The target was the viral A-type inclusion protein from Algoriphagus.

Target sequence: MKRTILYLILASFTLLYACGPSGPSENEILRAEVIAVHDEVMPKMGQLKSLERKALEKAKELQSQEVVDSVAVEKYKALAYDLNHAHEAMFEWMHQYEQLDEGKSEEELEEYLDTQMILVSEVNVEMKTALTKADDLLK

Starting antibody Fv, numbered sequentially along each chain: VH: EVTLKESGPALVKPTQTLTLTCTFSGFSPSSILLGDGWIRQPPGKALEWLANIFKNDIKFYNPSLKNRLTISKDTSKNQVVLTMTNMDPVDTATYYCARFDLIAFDVWGQGTMVTVSS VL: DIQMTQSPSSLSASVGDRVTITCLASEDIDNFLAWYQQKPGKAPKLLIYAASSLESGVPSRFSGSGSGTDYTLTISSLQPEDFATYYCQQSLGKTVTFGGGTKVEIK

This is the structural model for those sequences.
């Protein structure tokens, strides 16, 4: 019963973009693509913070040894920085993204969405890159 | 695994328009985040980025060359096309196409030498 | 436009040497930086992406470091096959900029 209501809500949302003989505008399609890029990686936000903590713990463990491998310590600190930076980059993007913009012409909106597409895609790639680095280093 | 190959004229006269085609072969994942770009290198000189095009047809150009460049794609032929107008002898270079993943160009063509001379 | 200043423009080194190449960006590029190796007559080969991530199949003697505006490629022990020209490249936002290159030659 609850799952059926959820599917109907999602289907209704997607139908708004497909109504009419002309279909959705190019800007409507592009806005949906921007959101899709965001949504792909948004579930990984908690994982970024968890792995950052793990990387910092590893760096502290190595720093506490009798003979300190300073190259290894700096490697895990750099990983922690990358994980945190990626997490903050998503927050910063969400904070500045204008979901409704009533003051733009179609040409201004296209330029805005082109810019937002590159920005959100860069956050997406940064998050995935940091997660891959963590998988390699914290195994 | 994808491979890229550039094709076009080896010799162009000054003022003519250069058209270069990049053809993709092999498996290439379909991703909105992937793009293709063109980079040139005059003999003995540094690499110079020209243009990128993404799967959703978003395009970006080197600002110093933007009036002269058009990038497009023909998805039915697995091709990306670069057009550069008003060629000059200083545009003599090796032209590369490459796959772009928003950070780096991870797959490159072999390059094609274009000479601009009378 | 973001400008990339790469130094040195050339260097001479012996097999086994530690080699360091530097790129300075005119503004913060948030680790959107890559390093390439190019041998004469060949296309560039990606070595490092995202400032410090090693591309698959690249030897571990190559490493990238830095943040903000200052980035470094290090070859910990130079091998005979490492004599080449190296380029950095930024890709933050709408444009891509390459550094001027560093030619690494046999001493």

All structures and binding effects reported here came from computational prediction, not laboratory measurement.

## Round 1

The binder with light-chain Ser52 to Arg was predicted to bind less avidly than the starting design, which remained the reference. In CDR-L2, the serine had hydrogen-bonded to target Lys133, whereas the variant could not be placed reliably. A long, positive side chain probably fitted poorly beside that lysine.

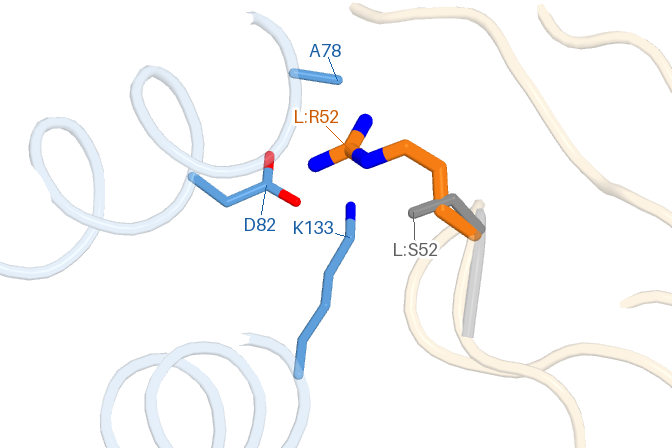
Light-chain Ser52 to Arg is overlaid on the reference pose, with the old side chain gray, the new one orange, and target Ala78, Asp82 and Lys133 blue. Throughout, dashed lines are the polar contacts of just the one model drawn; only those that persist from model to model count as bonds in the text.

## Round 2

For light-chain Gly93 to Tyr, the prediction was looser binding, and glycine was kept. Its backbone, in CDR-L3, had hydrogen-bonded to target Glu122. The variant's position was uncertain, perhaps because an aromatic ring obstructed this close approach.

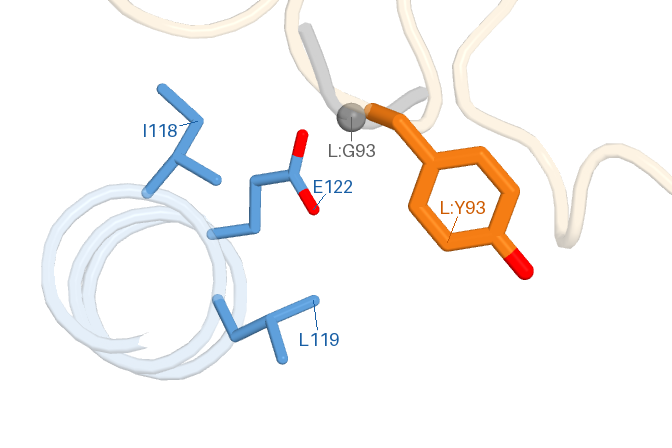
Light-chain Gly93 to Tyr is overlaid on the reference pose beside target Ile118, Leu119 and Glu122.

## Round 3

In the light-chain Tyr49 to Ser variant, predicted recognition was poorer, and the substitution was dropped. This framework tyrosine had only grazed target Thr129, yet no dependable binding geometry emerged without it. So slight a contact did not explain the result.

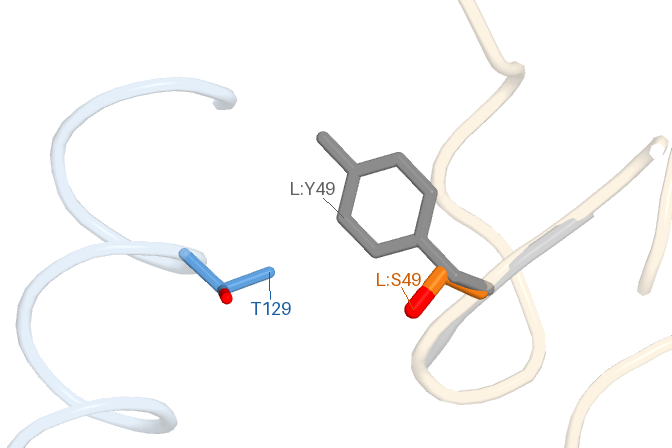
Light-chain Tyr49 to Ser is overlaid on the reference pose beside target Thr129.

## Round 4

With light-chain Asp30 to His, the binder was expected to bind less avidly, so the reference stood. The CDR-L1 aspartate had rested against target His85; the variant's contacts could not be assigned with confidence. A small, negative side chain may have suited that neighbor better than a second imidazole ring.

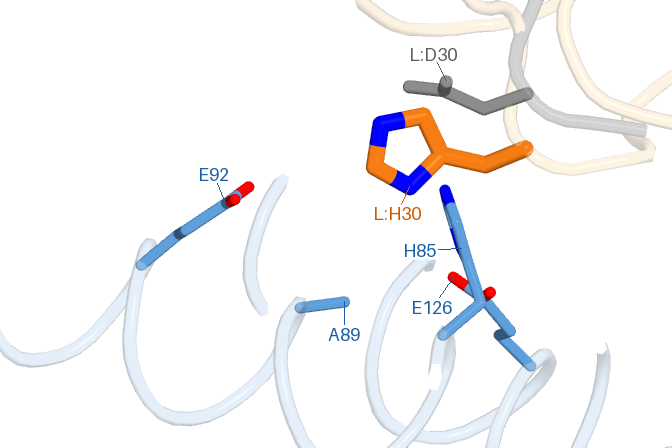
Light-chain Asp30 to His is shown with target His85, Ala89, Glu92 and Glu126.

## Round 5

Heavy-chain Ile32 to Asn gave looser predicted binding and was not retained. The CDR-H1 isoleucine had packed against target Glu33 and Met117, while the variant had no reliable placement. A polar amide was probably a poor replacement for hydrocarbon beside the methionine.

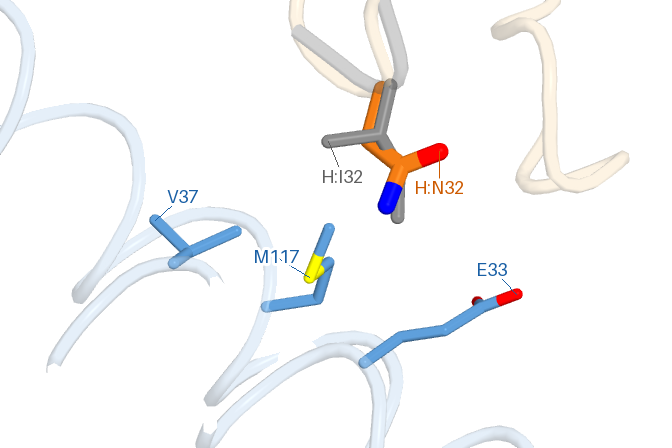
Heavy-chain Ile32 to Asn is shown with target Glu33, Val37 and Met117.

## Round 6

In the heavy-chain Asp101 to Tyr variant, modelled recognition was poorer, leaving the reference unchanged. The CDR-H3 aspartate had made only marginal contact with target Val125, and the variant's orientation was unresolved. Direct contacts offered no clear explanation.

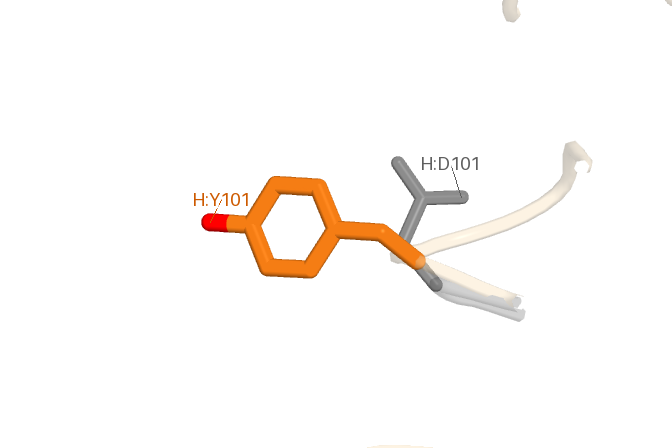
Heavy-chain Asp101 to Tyr is overlaid on the reference pose, with no target residue near enough to draw.

## Round 7

The binder carrying heavy-chain Leu102 to His was predicted to bind less avidly and was set aside. In CDR-H3, leucine had lain against target Ser121 and Val125. Histidine yielded no trustworthy arrangement, suggesting that this patch preferred an aliphatic side chain to a polar ring.

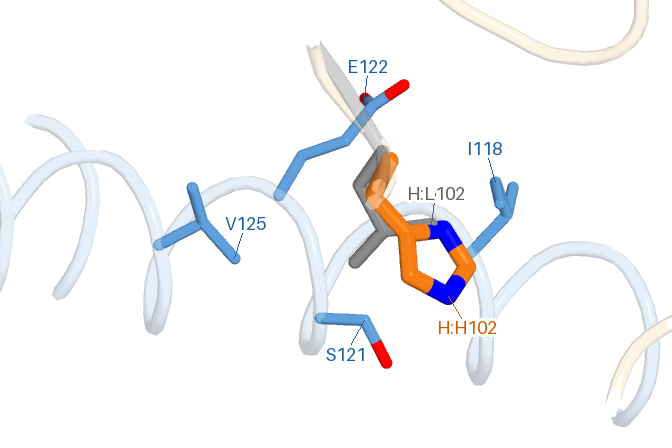
Heavy-chain Leu102 to His is overlaid on the reference pose beside target Ile118, Ser121, Glu122 and Val125.

## Round 8

For light-chain Gly93 to Trp, computed binding was looser, and glycine again stayed. The variant could not be positioned well enough to assess the backbone hydrogen bond to target Glu122. As with tyrosine, the ring may have been too bulky, or the loop may have needed glycine's conformational freedom.

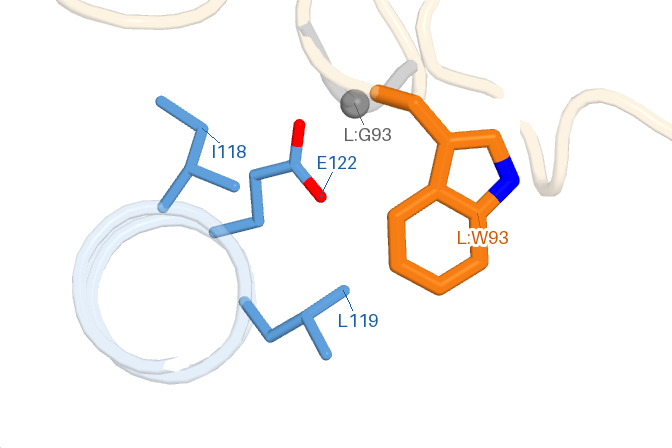
Light-chain Gly93 to Trp is overlaid on the reference pose beside target Ile118, Leu119 and Glu122.

## Round 9

In the light-chain Asn31 to Ile variant, predicted recognition was far better, and this design became the reference. The CDR-L1 asparagine had scarcely reached target Asp82, whereas isoleucine packed against target Glu126 and Thr129. It probably buried the glutamate's methylene groups and the threonine's methyl group. The gain came despite the loss of a salt bridge between light-chain Lys94 and target Glu111.

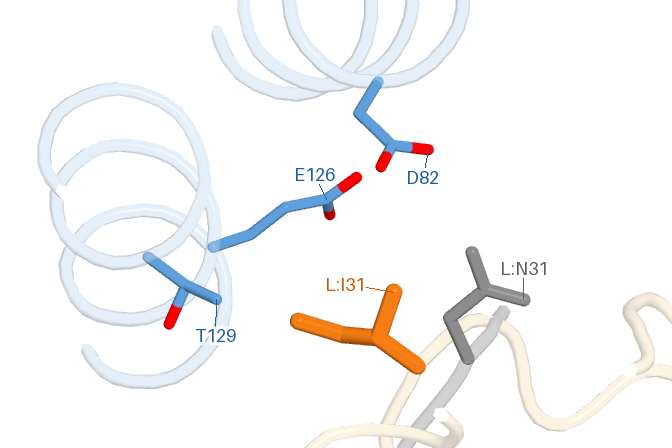
Light-chain Asn31 to Ile is shown with target Asp82, Glu126 and Thr129.

## Round 10

With light-chain Lys94 to Tyr, the binder was expected to bind far less avidly than the new reference, so lysine was retained. Even without its salt bridge, this CDR-L3 residue had packed against and hydrogen-bonded to target Thr115. The variant lacked a credible placement, possibly because a rigid ring could not reproduce the flexible lysine's contacts.

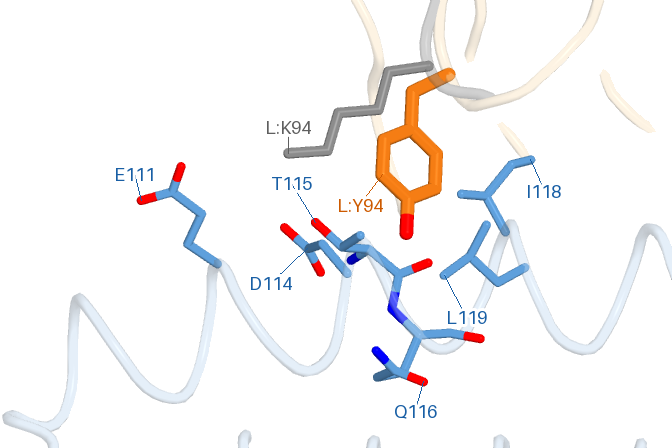
Light-chain Lys94 to Tyr is overlaid on the reference pose near target Glu111, Asp114, Thr115 and Ile118.

## Round 11

Heavy-chain Ile103 to Pro gave tighter predicted binding and was carried forward. Isoleucine had packed against target Val125, which proline only brushed. Elsewhere, heavy-chain Leu102 gained contact with target Glu122 and light-chain Phe32 with target Val125, while heavy-chain Leu33 lost contact with target Val37. Proline may have held CDR-H3 in a shape that seated neighboring residues better.

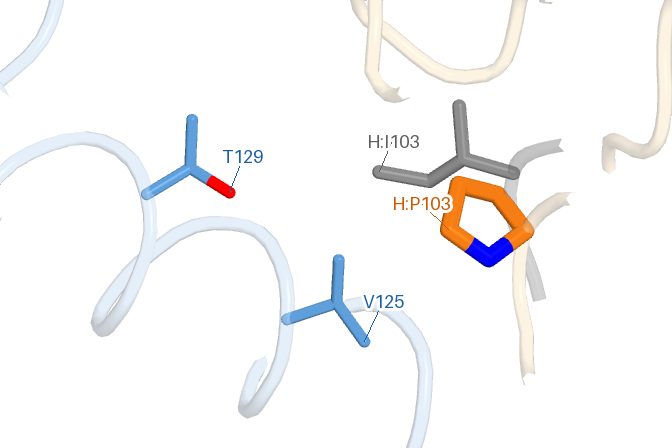
Heavy-chain Ile103 to Pro is shown with target Val125 and Thr129.

## Round 12

In the heavy-chain Ile32 to Val variant, modelled recognition was better, and the substitution joined the reference. By this stage, isoleucine lay against target Val37, Ser121 and Asn124. Valine kept the latter two contacts, and heavy-chain Phe60 gained packing against target Asp114. The shorter side chain may have allowed a closer fit while, unlike asparagine, remaining nonpolar.

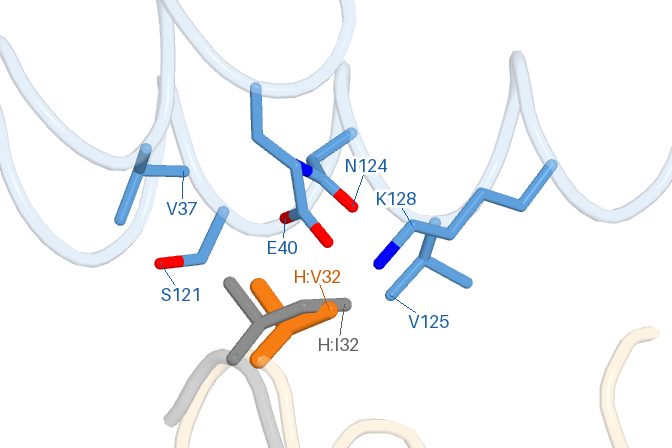
Heavy-chain Ile32 to Val is shown with target residues including Val37, Ser121 and Asn124.

## Round 13

The binder with heavy-chain Leu33 to Ile was predicted to bind less avidly and was not kept. In the reference, this CDR-H1 leucine spanned target Met117, Ile118 and Ser121, but isoleucine reached only Ser121. Branching nearer the backbone apparently cost the two hydrophobic contacts, although the residues are isomers.

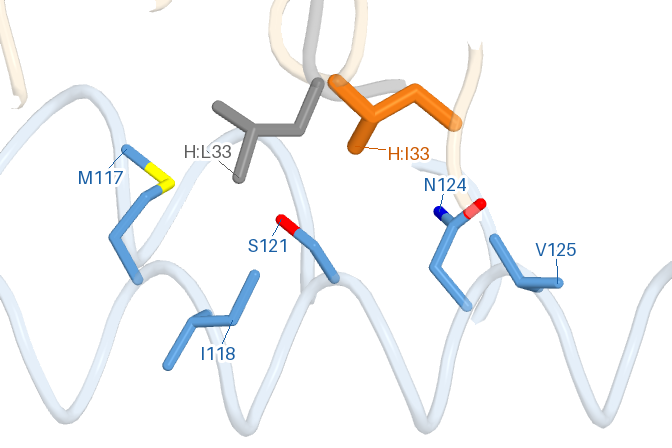
Heavy-chain Leu33 to Ile is shown with target residues including Met117, Ile118 and Ser121.

## Round 14

For heavy-chain Val32 to Pro, the prediction was looser binding, and valine remained. The binder shifted, with proline meeting target Val37 instead of Ser121 and Asn124. Light-chain Ile31 gained contact with target Val125, but heavy-chain Phe60 lost its packing against target Asp114. Proline's backbone constraint may have reshaped CDR-H1 unfavorably.

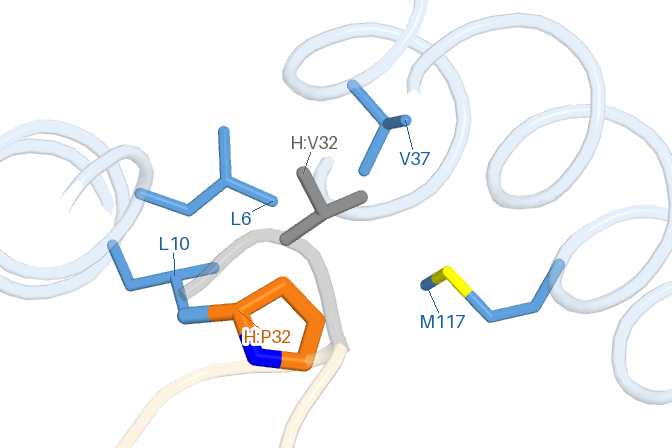
Heavy-chain Val32 to Pro is shown with target Leu6, Leu10, Val37 and Met117, with the reference binder overlaid on the new pose.

## Round 15

In the heavy-chain Ile58 to Ser variant, predicted recognition was poorer, and the reference stood. The CDR-H2 isoleucine had contacted target Asp114 and Met117. Serine kept the Asp114 contact and added a hydrogen bond to it, while heavy-chain Phe54 gained packing against target Ile118. These gains apparently did not offset the lost methionine contact.

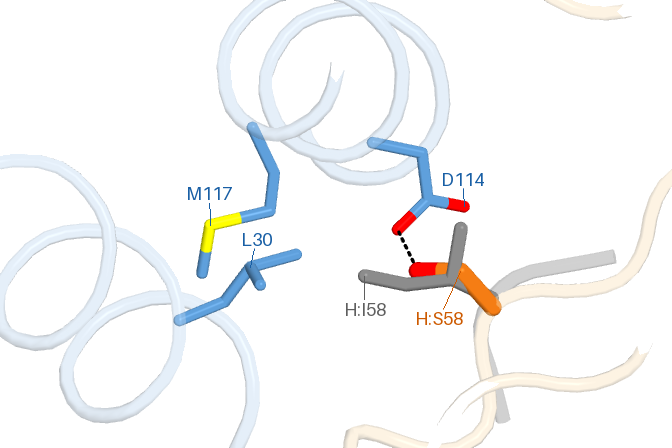
Heavy-chain Ile58 to Ser is shown with target Leu30, Asp114 and Met117.

## Final design and target preferences

The best design combined light-chain Asn31 to Ile, heavy-chain Ile103 to Pro and heavy-chain Ile32 to Val. It was predicted to bind far better than the starting design, through a confidently modelled interface.

Final sequence: VH: EVTLKESGPALVKPTQTLTLTCTFSGFSPSSVLLGDGWIRQPPGKALEWLANIFKNDIKFYNPSLKNRLTISKDTSKNQVVLTMTNMDPVDTATYYCARFDLPAFDVWGQGTMVTVSS VL: DIQMTQSPSSLSASVGDRVTITCLASEDIDIFLAWYQQKPGKAPKLLIYAASSLESGVPSRFSGSGSGTDYTLTISSLQPEDFATYYCQQSLGKTVTFGGGTKVEIK

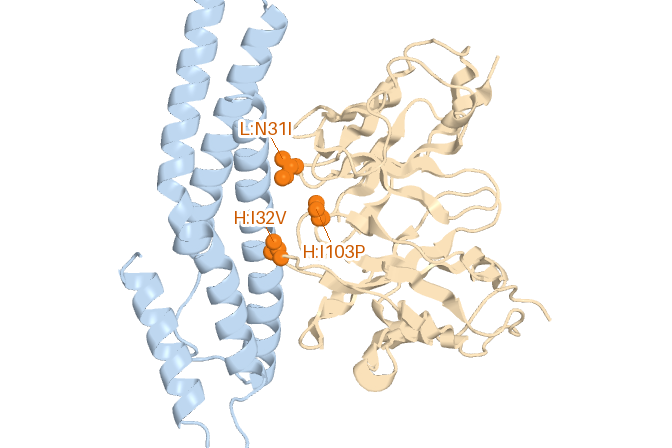
The final complex is shown with the target pale blue, the binder pale orange and the substituted side chains as orange spheres.

The predictions favored nonpolar packing along the target's helical surface from Asp114 to Thr129. The heavy chain supplied a compact valine at 32, leucines at 33 and 102, isoleucine at 58, and proline at 103, which packed against target Val125 in the final complex. Light-chain Ile31 extended this coverage to target Glu126 and Thr129. Heavy-chain Phe60 and light-chain Phe32 added aromatic contacts, although neither was varied.

The favored hydrogen-bonding residues were light-chain Ser52, Gly93 and Lys94, paired with target Lys133, Glu122 and Thr115, respectively. Heavy-chain Asn56, also never varied, bonded to target Glu33. Light-chain Asp30 ended near the like charge of target Glu126, but histidine, tried only in the starting design, had been unfavorable.

In the light chain, the predictions argued against aromatic bulk at 93 or 94 and arginine at 52. In the heavy chain, they argued against polar replacements at 32, 58 or 102, isoleucine at 33 and proline at 32. They also favored keeping light-chain Tyr49 and heavy-chain Asp101, despite their minimal contact with the target.